Researcher: The target is a DUF3426 domain-containing protein from unclassified Candidatus Rokubacteria.
Target sequence: MRARALPLALVLLVLAAGAARAQNFGGARPEERLFSIQSETARTPSGDAVVRGFVENRGDAWVTRVVLLVEGLDAAGRVVGWAYVPVGGEIGPGARDWFDARAPALGATFRVRVHSFEYLPRGGG
Starting nanobody sequence: QVQLVESGGGSVQAGGSLRLSCAASGNTLSTYVVGWFRQAPGKEREGVAALAAIYGATYYADSVKGRFTVSLDNAKNTVYLQMNSLKPEDTALYYCAALKPKSRYFFVGFSDFDYWGQGTQVTVSA

Predicted complex (target, then binder):
């Protein structure tokens, strides 16, 4: 994570600040219904994993600061590792945005869920 | 090099609370990722919580979210696992472990932890 992962370090700091303010997963059940995630796992030439796909905003309001939780699962479904992945920008109603995350190739499958997000401020206009 | 010693295990009734401690020597925990793991008899060891203090990030397994809280006391070089609303399913030998960050990825792998305590038993009766 630390080596060669400068965006990841910045991302983790942002996540920690946001998480500290929210304290929970921002309504874990309702927020899960607000988003649809499609992902796949690909491999790089070096054998690392790339978890990539789209997160769709199924709600009727703009969202920003979307952060995903990516978990690695073994064959028994046990979590063998984790990462937080920011999705840059703002996602409008019905729109989707792309993400990718690198991980070591562990023979794992990956599960992606929304960790946190914010509604776009109305006064920002 | 860091040495880890857990304490605070014991027996409680379902619904009770315990606080586990993981005291470290040899290096400061603030520069490590510290994880809490548990192993019930006949089961594989599983990660339950983790703290990367330098990144301000915490992780909790779904089975313990909202009930367990991990924290660090820098002055005592000790990581705590506060366990509330305990269930019989939480009965296990609990370990703390530390990972010196050396990964090229965002990903914190539970198999990457290098330093382990000897464990402390938690037993939750119905």
């Amino acid at each position: 994570m630390r080596a060669r992962a400068l965006p990841l370090a910045l991302v983790l700091l942002v996540l920690a600040a946001g998480a500290a303010r929210a304290q929970n997963f921002g309504g874990a059940r309702p927020e899960e219904r607000l988003f649809s995630i499609q992902s796949e796992t690909a491999r790089t030439p070096s054998g690392d994993a790339v978890v990539r796909g789209f997160v769709e905003n199924r709600g009727d309001a703009w969202v920003t600061r979307v952060v995903l939780l990516v978990e690695g699962l073994d064959a028994a479904g046990r979590v063998v590792g984790w990462a937080y992945v920011p999705v840059g920008g703002e996602i409008g109603p019905g729109a989707r945005d792309w993400f990718d995350a690198r991980a070591p190739a562990l023979g794992a499958t990956f599960r992606v869920r929304v960790h946190s997000f914010e509604y776009l401020p109305r006064g920002g206009g | 090099q860091v040495q880890l010693v857990e304490s605070g295990g014991g027996s409680v009734q379902a619904g009770g609370s315990l606080r586990l401690s993981c005291a470290a020597s040899g290096n400061t925990l603030s520069t490590y990722v510290v994880g809490w793991f548990r192993q019930a008899p006949g089961k594989e060891r599983e990660g339950v919580a983790a703290l990367a203090a330098i990144y301000g990030a915490t992780y909790y397994a779904d089975s313990v979210k909202g009930r367990f809280t991990v924290s660090l006391d820098n002055a005592k070089n000790t990581v705590y696992l506060q366990m509330n609303s305990l269930k019989p399913e939480d009965t296990a030998l609990y370990y703390c472990a530390a990972l010196k960050p050396k990964s090229r990825y965002f990903f914190v792998g539970f198999s990457d932890f290098d330093y382990w305590g000897q464990g402390t038993q938690v037993t939750v009766s119905a």
Every structure and every binding outcome discussed here is computed by a model, and none of it is an experimental finding. The first trial makes two mutations in the nanobody's CDR3, Arg104Gly and Phe107Tyr. Does the pair reduce the binder's affinity for the target?

Modeller: Yes, it is predicted to reduce it. In the template, Arg104 only grazes the target's Ala5, while Phe107 is buried among the target's Gly81, Trp82, Ala83, Ala103, Pro104, Leu106 and Phe110. The variant's pose is too uncertain to read new contacts from. Tyrosine's added hydroxyl may suit that mostly apolar pocket poorly, but the two mutations came together, so neither can be blamed alone.

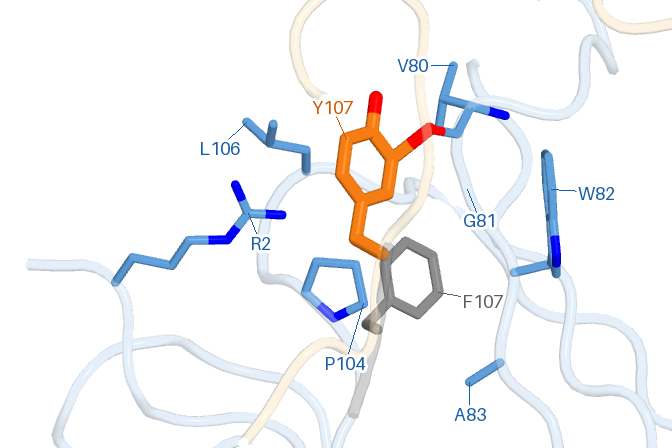
Phe107Tyr in the binder, with the old side chain in gray, the new one in orange and target residues including Trp82, Ala83, Pro104 and Leu106 in blue. These views use one predicted model apiece and draw its polar contacts as dashes; only those that persist from model to model count as bonds in the text.

Researcher: The template stays as it was, then. The next trial is a single CDR2 mutation, Tyr59Phe. How should it be ranked against the template in binding the target?

Modeller: Below the template, by prediction. Tyr59 packs on the target's Leu69, Glu71 and Trp82 and also hydrogen-bonds to Glu71. Phenylalanine keeps the ring but has no hydroxyl, so the likely cost is that hydrogen bond. This is an inference, because the model does not place the variant with confidence.

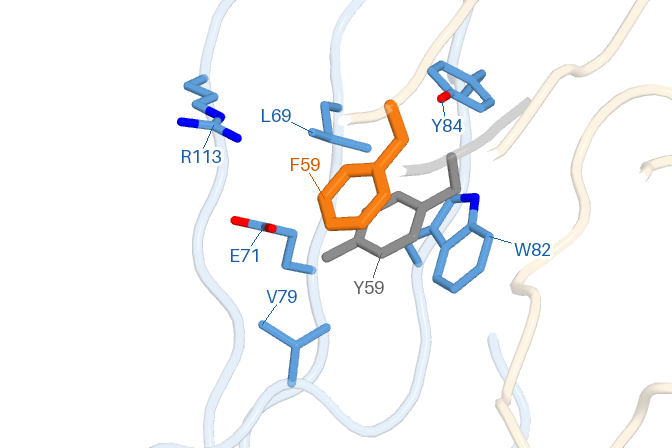
Tyr59Phe in the binder, shown near the target's Leu69, Glu71, Trp82 and Tyr84.

Researcher: Tyr59 is kept. Now Gly109Ala, in CDR3. What is the net effect on binding when the template is altered this way?

Modeller: A net gain in predicted binding. Gly109 sits lightly against the target's Val80 and Gly81. Alanine keeps those light contacts and comes near the target's Leu106 as well, while the whole pose shifts somewhat. The small apolar methyl group probably helps beside Leu106, though the contact change is modest. Ala109 joins the template.

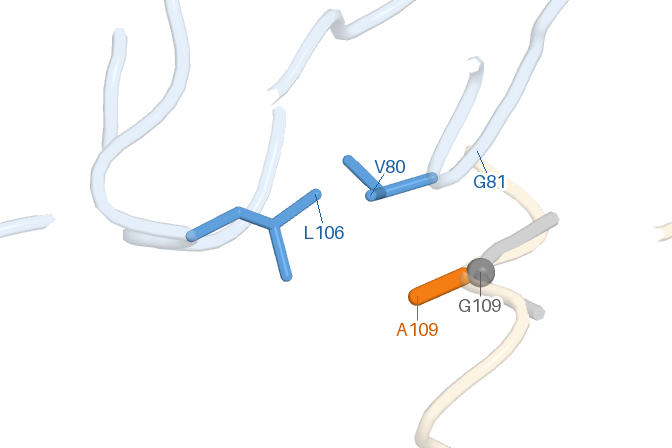
Gly109Ala in the binder, beside the target's Val80, Gly81 and Leu106.

Researcher: With Ala109 in place, the next trial pairs Tyr55Ile in CDR2 with Val108Gln in CDR3. Evaluate how the pair affects this binder compared with the template.

Modeller: It probably underperforms the template, and by a large margin. Tyr55 makes only slight contact with the target's Leu12 and Leu15. Val108 does more: it packs on the target's Trp82, and the two residues share a backbone-to-backbone hydrogen bond. No reliable pose emerges for the variant. A polar glutamine against Trp82 is a plausible cause, but the trial does not separate the two mutations.

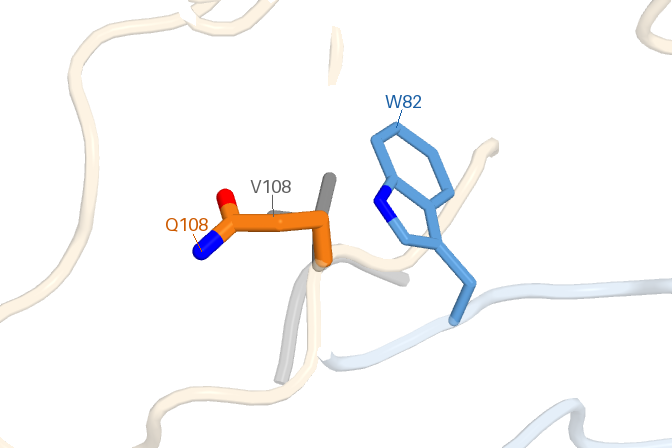
Val108Gln in the binder, facing the target's Trp82.

Researcher: Both positions revert. Next come Ala57Val in CDR2 and Ser111Tyr in CDR3. Is the pair expected to be affinity-enhancing or affinity-reducing?

Modeller: Expected to be reducing. Ala57 packs on the target's Trp82 and Tyr84, whereas Val57 keeps only Tyr84. Ser111 merely brushes the target's Val80 and Leu106, whereas Tyr111 packs properly on Leu106. The pose shifts too, and the binder's framework residue Glu44 loses its salt bridge with the target's Arg78. That lost charge pairing may outweigh the new packing, but the share of each mutation is unknown.

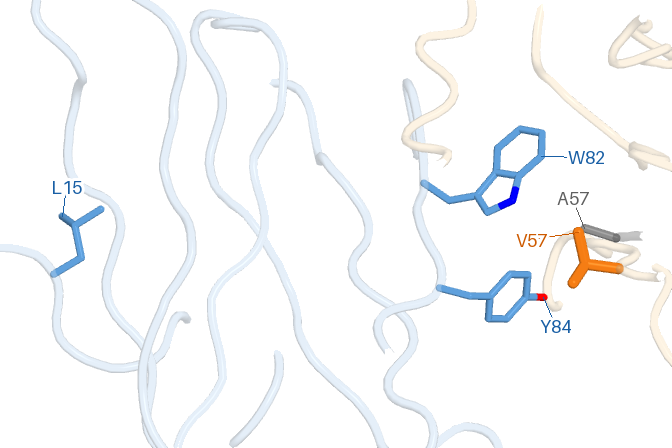
Ala57Val in the binder, near the target's Leu15, Trp82 and Tyr84.

Researcher: The template is unchanged. Tyr55Phe in CDR2 and Ser111Pro in CDR3 are tried together next. Do they reduce the binder's affinity for the target?

Modeller: Yes, the predicted drop is large. It is also hard to explain: in the template, Tyr55 only skims the target's Leu12 and Leu15, and Ser111 only skims Val80 and Leu106. The variant has no dependable pose, so the contacts do not show why so much is lost, or which mutation is responsible.

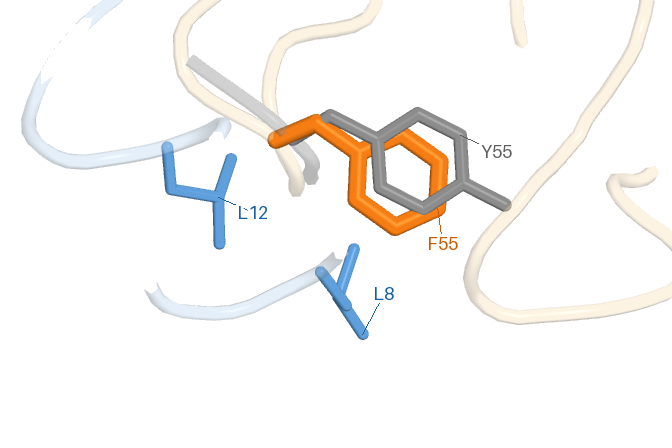
Tyr55Phe in the binder, laid onto the earlier design's pose near the target's Leu8 and Leu12.

Researcher: Those are dropped. The next trial changes two CDR3 residues, Val108Phe and Phe110Leu. How should this variant be ranked against the template?

Modeller: Far below the template, by prediction. Val108 packs on the target's Trp82 and pairs with it backbone to backbone. Phe110 packs on the target's Val79, Val80 and Trp82, with a backbone pairing to Val80. The variant's own contacts cannot be read with confidence. One mutation adds bulk and the other removes an aromatic ring, so a mismatch in size is a reasonable guess, though not one that can be assigned to either position.

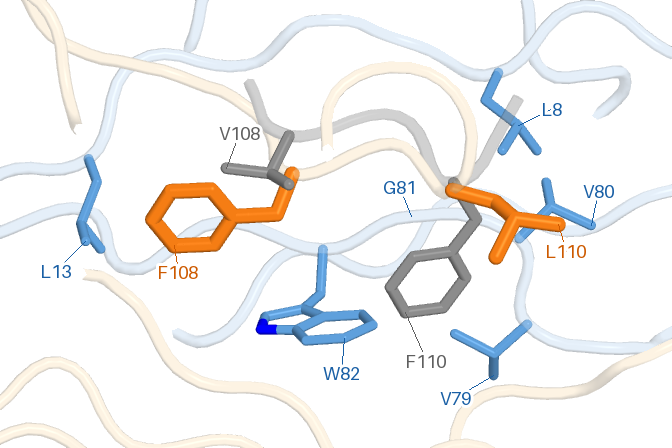
Val108Phe and Phe110Leu in the binder, near the target's Val79, Val80, Gly81 and Trp82.

Researcher: Back to the template, and to a single mutation, Phe107Pro. What is its net effect on binding?

Modeller: A net loss in predicted binding. Pro107 still packs on the target's Ala83, Ala103 and Pro104, and adds Arg102, but it gives up Gly81, Trp82, Leu106 and Phe110. The pose shifts, and the binder's Tyr105 gains packing on the target's Pro86, which evidently does not compensate. Proline is smaller than phenylalanine and has no aromatic ring, so it probably fills the pocket less well.

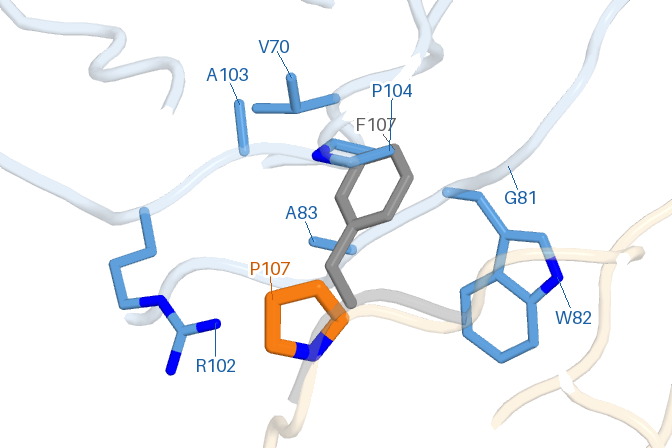
Phe107Pro in the binder, among the target's Trp82, Ala83, Arg102, Ala103 and Pro104.

Researcher: Phe107 remains. Now Val108Asp together with Phe110Leu. Evaluate how this pair affects the binder compared with the template.

Modeller: It probably underperforms the template by a wide margin. The contacts at stake are the packing of Val108 and Phe110 on the target's Trp82, the packing of Phe110 on Val79 and Val80, and the backbone pairings to Trp82 and Val80. The model gives no trustworthy pose for the variant. A negative charge placed against Trp82 is likely to be unfavorable, but Phe110Leu is present as well, so the blame stays shared.

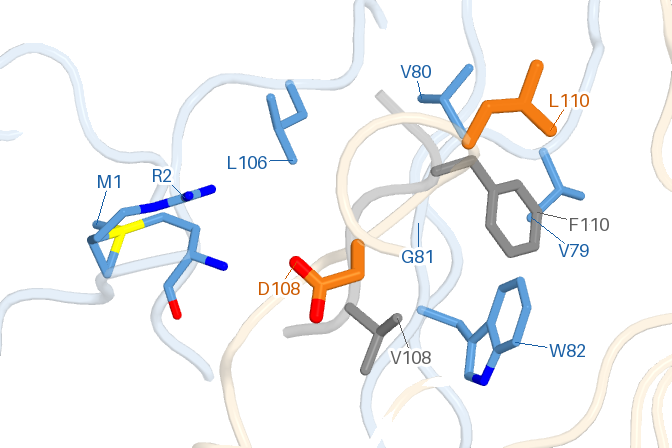
Val108Asp and Phe110Leu in the binder, near the target's Val79, Val80, Trp82 and Leu106.

Researcher: The template holds. Next, Pro101Leu and Phe110Val, both in CDR3. Is the pair expected to be affinity-enhancing or affinity-reducing?

Modeller: Expected to be strongly reducing. Pro101 has no lasting contact with the target, while Phe110 packs on the target's Val79, Val80 and Trp82. Valine is much smaller and not aromatic, so it would probably cover that surface less well. The pose is uncertain, however, and an indirect effect of Pro101Leu cannot be excluded.

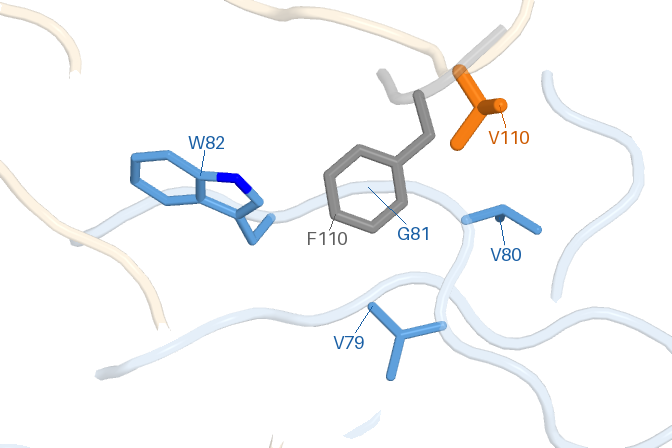
Phe110Val in the binder, laid onto the earlier design's pose beside the target's Val79, Val80, Gly81 and Trp82.

Researcher: Neither is kept. The next trial combines Phe106Glu and Ser111Arg, again in CDR3. Does the pair reduce the binder's affinity for the target?

Modeller: No, it is predicted to raise it. Phe106 packs on the target's Pro7; Glu106 leaves that contact and lies only loosely near Trp82 and Ala83. Ser111 had slight contact with Val80 and Leu106, whereas the Arg111 side chain hydrogen-bonds to the backbone of the target's Ala105 and packs on Leu106. The pose shifts, and the binder's Tyr105 gains packing on Pro86. Arginine's long, polar side chain is the more visible contributor, but the pair is not separated. Both mutations enter the template.

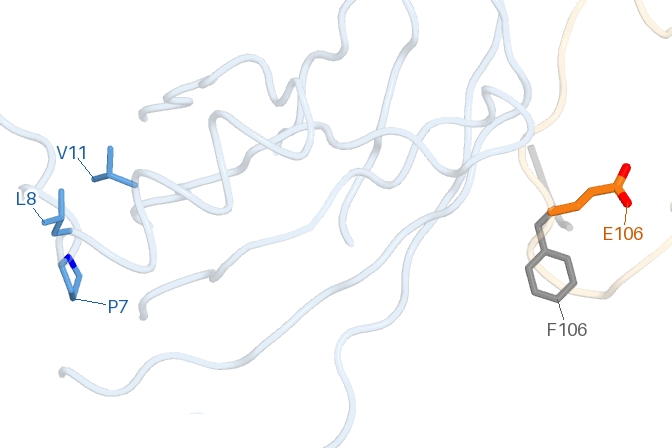
Phe106Glu in the binder, near the target's Pro7, Leu8 and Val11.

Researcher: On that new template, Ala52Met in CDR2 is combined with Pro101Leu in CDR3. How should the variant be ranked against the template?

Modeller: Above the template, by prediction. Ala52 has no steady contact, while Met52 packs on the target's Trp82. Position 101 touches nothing consistently before or after the change. The binder's Ala57 loses its packing on Tyr84. Methionine's longer apolar side chain probably accounts for some of the gain, since it makes the only new contact, but a contribution from Leu101 cannot be ruled out. Both are carried forward.

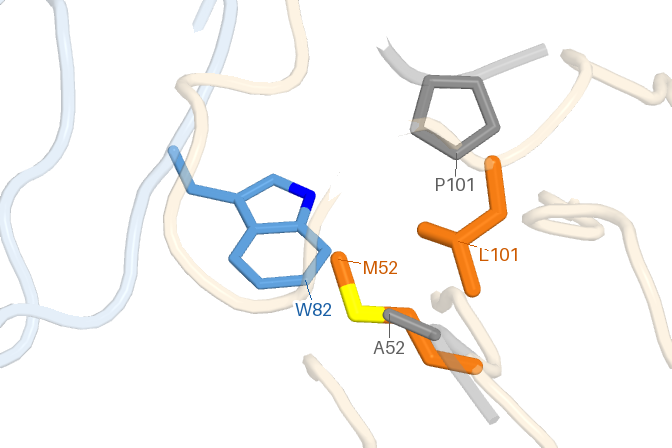
Ala52Met and Pro101Leu in the binder, with the target's Trp82.

Researcher: Position 107 comes up again, with Phe107Met alone. What is the net effect on binding?

Modeller: A large net loss in predicted binding. Met107 keeps the target's Trp82, Ala83, Ala103, Pro104 and Leu106, and loses only Gly81 and Phe110. So the contact list alone understates the penalty. Methionine is apolar but not aromatic, which suggests that the flat ring of phenylalanine matters here.

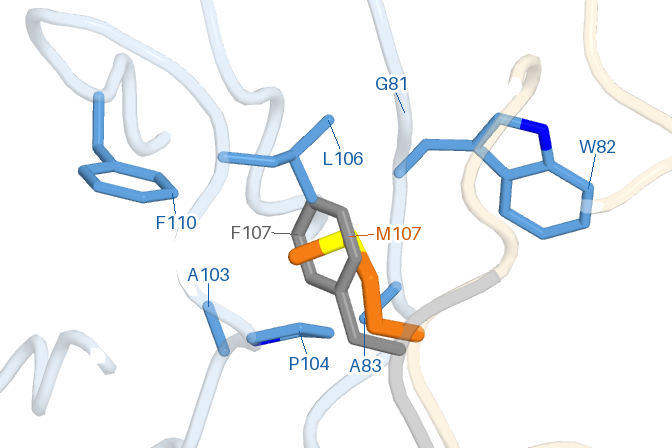
Phe107Met in the binder, among the target's Gly81, Trp82, Ala103, Pro104, Leu106 and Phe110.

Researcher: Phe107 stays. The next mutation is Phe110Trp, on its own. Evaluate how it affects this binder compared with the template.

Modeller: It probably outperforms the template. Trp110 keeps the backbone pairing with the target's Val80 and the packing on Val80 and Trp82. It gives up packing on Val79, but its side chain now hydrogen-bonds to the Val79 backbone. In CDR2, Met52, Tyr55 and Ala57 all gain packing on the target's Tyr84. There are losses too: Glu44 no longer packs on Arg78, and Asp62 loses its salt bridge with Arg113. Tryptophan is both larger and able to hydrogen-bond, which likely explains part of the gain. It becomes part of the template.

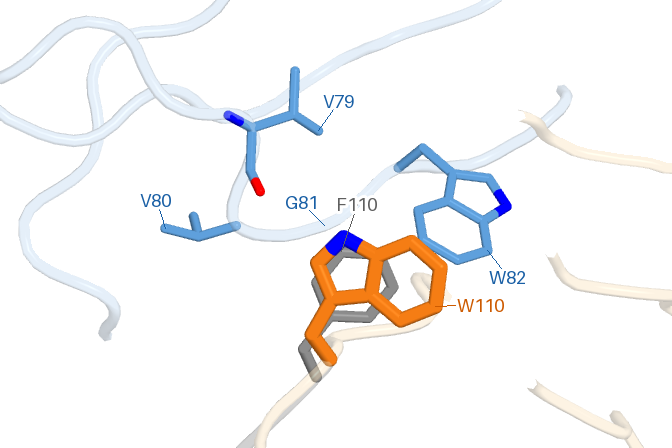
Phe110Trp in the binder, against the target's Val79, Val80, Gly81 and Trp82.

Researcher: The same substitution can be asked of the neighboring pocket, with Phe107Trp. Is it expected to be affinity-enhancing or affinity-reducing?

Modeller: Expected to be strongly reducing. On paper Trp107 touches more of the target: it adds Val70, Glu71 and Arg102, plus a side-chain hydrogen bond to the Arg102 backbone, and loses only Leu106. The binder's Tyr105 also gains Tyr84, while Ala109 loses Leu106. The contacts therefore do not explain the result. Tryptophan may simply be too large for a space that suits phenylalanine.

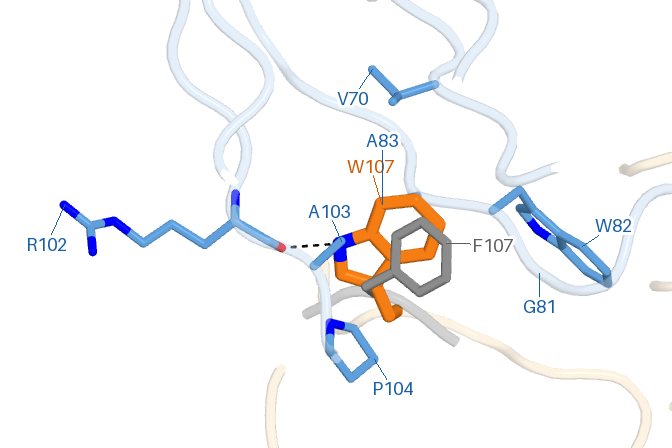
Phe107Trp in the binder, among the target's Val70, Trp82, Ala83, Arg102 and Pro104.

Researcher: The template is unchanged. At the same position, does Phe107Arg reduce the binder's affinity for the target?

Modeller: Yes, and the predicted reduction is large. Arg107 packs on the target's Pro104 and Ala105, and its side chain hydrogen-bonds to the Ala103 backbone, but the packing on Gly81, Trp82, Ala83, Leu106 and Phe110 is gone. Ala109 also loses Leu106. A charged side chain is probably a poor replacement for an aromatic ring in this largely apolar pocket.

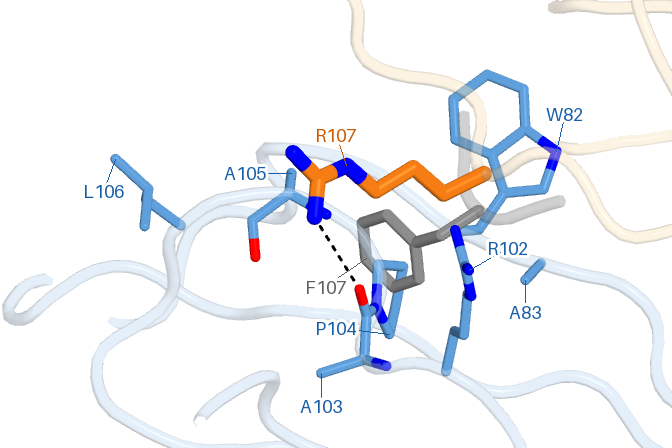
Phe107Arg in the binder, near the target's Trp82, Ala103, Pro104, Ala105 and Leu106.

Researcher: Now a trial that restores two starting residues, Ala109Gly and Arg111Ser, in the current template. How should it be ranked?

Modeller: Below the template, by prediction. Ala109 packs on the target's Leu106, while Gly109 has only light contact with Val80 and Gly81. Arg111 loses both its hydrogen bond to the Ala105 backbone and its packing on Leu106, and Ser111 finds no steady partner. The side chain of Trp110 also loses its hydrogen bond to the Val79 backbone. Shorter side chains probably leave this edge less well covered, though the trial does not divide the loss between them.

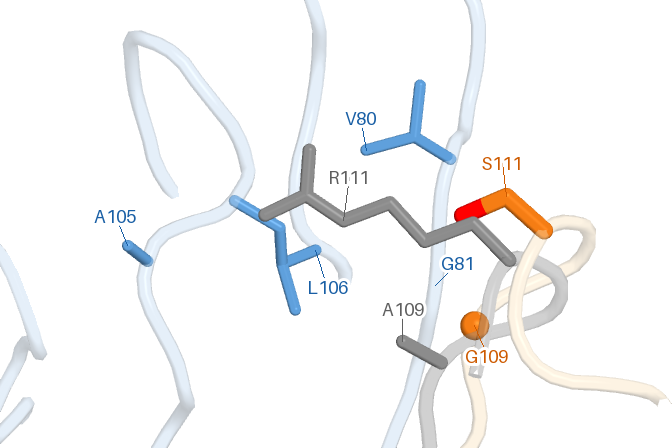
Ala109Gly and Arg111Ser in the binder, near the target's Val80, Gly81, Ala105 and Leu106.

Researcher: Which design is the overall best, and how does it compare with the start?

Modeller: The best is the template that arose with Phe110Trp. It carries Ala52Met, Pro101Leu, Phe106Glu, Gly109Ala, Phe110Trp and Ser111Arg, and it is predicted to bind far better than the starting nanobody, with a confidently modelled interface.
Final nanobody sequence: QVQLVESGGGSVQAGGSLRLSCAASGNTLSTYVVGWFRQAPGKEREGVAALMAIYGATYYADSVKGRFTVSLDNAKNTVYLQMNSLKPEDTALYYCAALKLKSRYEFVAWRDFDYWGQGTQVTVSA

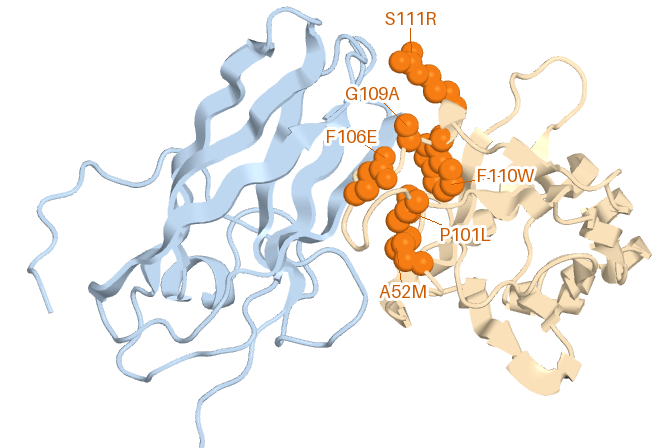
The whole final complex, with the target in pale blue, the binder in pale orange and the side chains that differ from the start as orange spheres.

Researcher: What, then, does this target want from a binder?

Modeller: The predictions favor a mostly apolar, aromatic CDR3 laid against the target's Val80, Trp82 and Leu106, with CDR2 covering Trp82 and Tyr84. Position 107 is the most clearly defined: phenylalanine is preferred, and proline, methionine, tryptophan and arginine each fare worse alone, as does tyrosine in a pair. So the advice there is to avoid charge, lost aromaticity and extra bulk.

Position 110 also favors an aromatic residue, with tryptophan ahead of phenylalanine; leucine and valine appear only in losing pairs. At 108, valine is the safe choice, since glutamine, aspartate and phenylalanine all sit in pairs that lose heavily. Tyr59 should keep its hydroxyl, which probably serves the hydrogen bond to the target's Glu71.

At 109, alanine is favored over glycine. Arginine at 111 and methionine at 52 look useful from their contacts, but each arrived with a partner, so their individual value is less certain. The same doubt covers Glu106 and Leu101, whose contacts offer little explanation. Tyr55 is best left alone, because both pairs that change it do badly, even though neither isolates its role.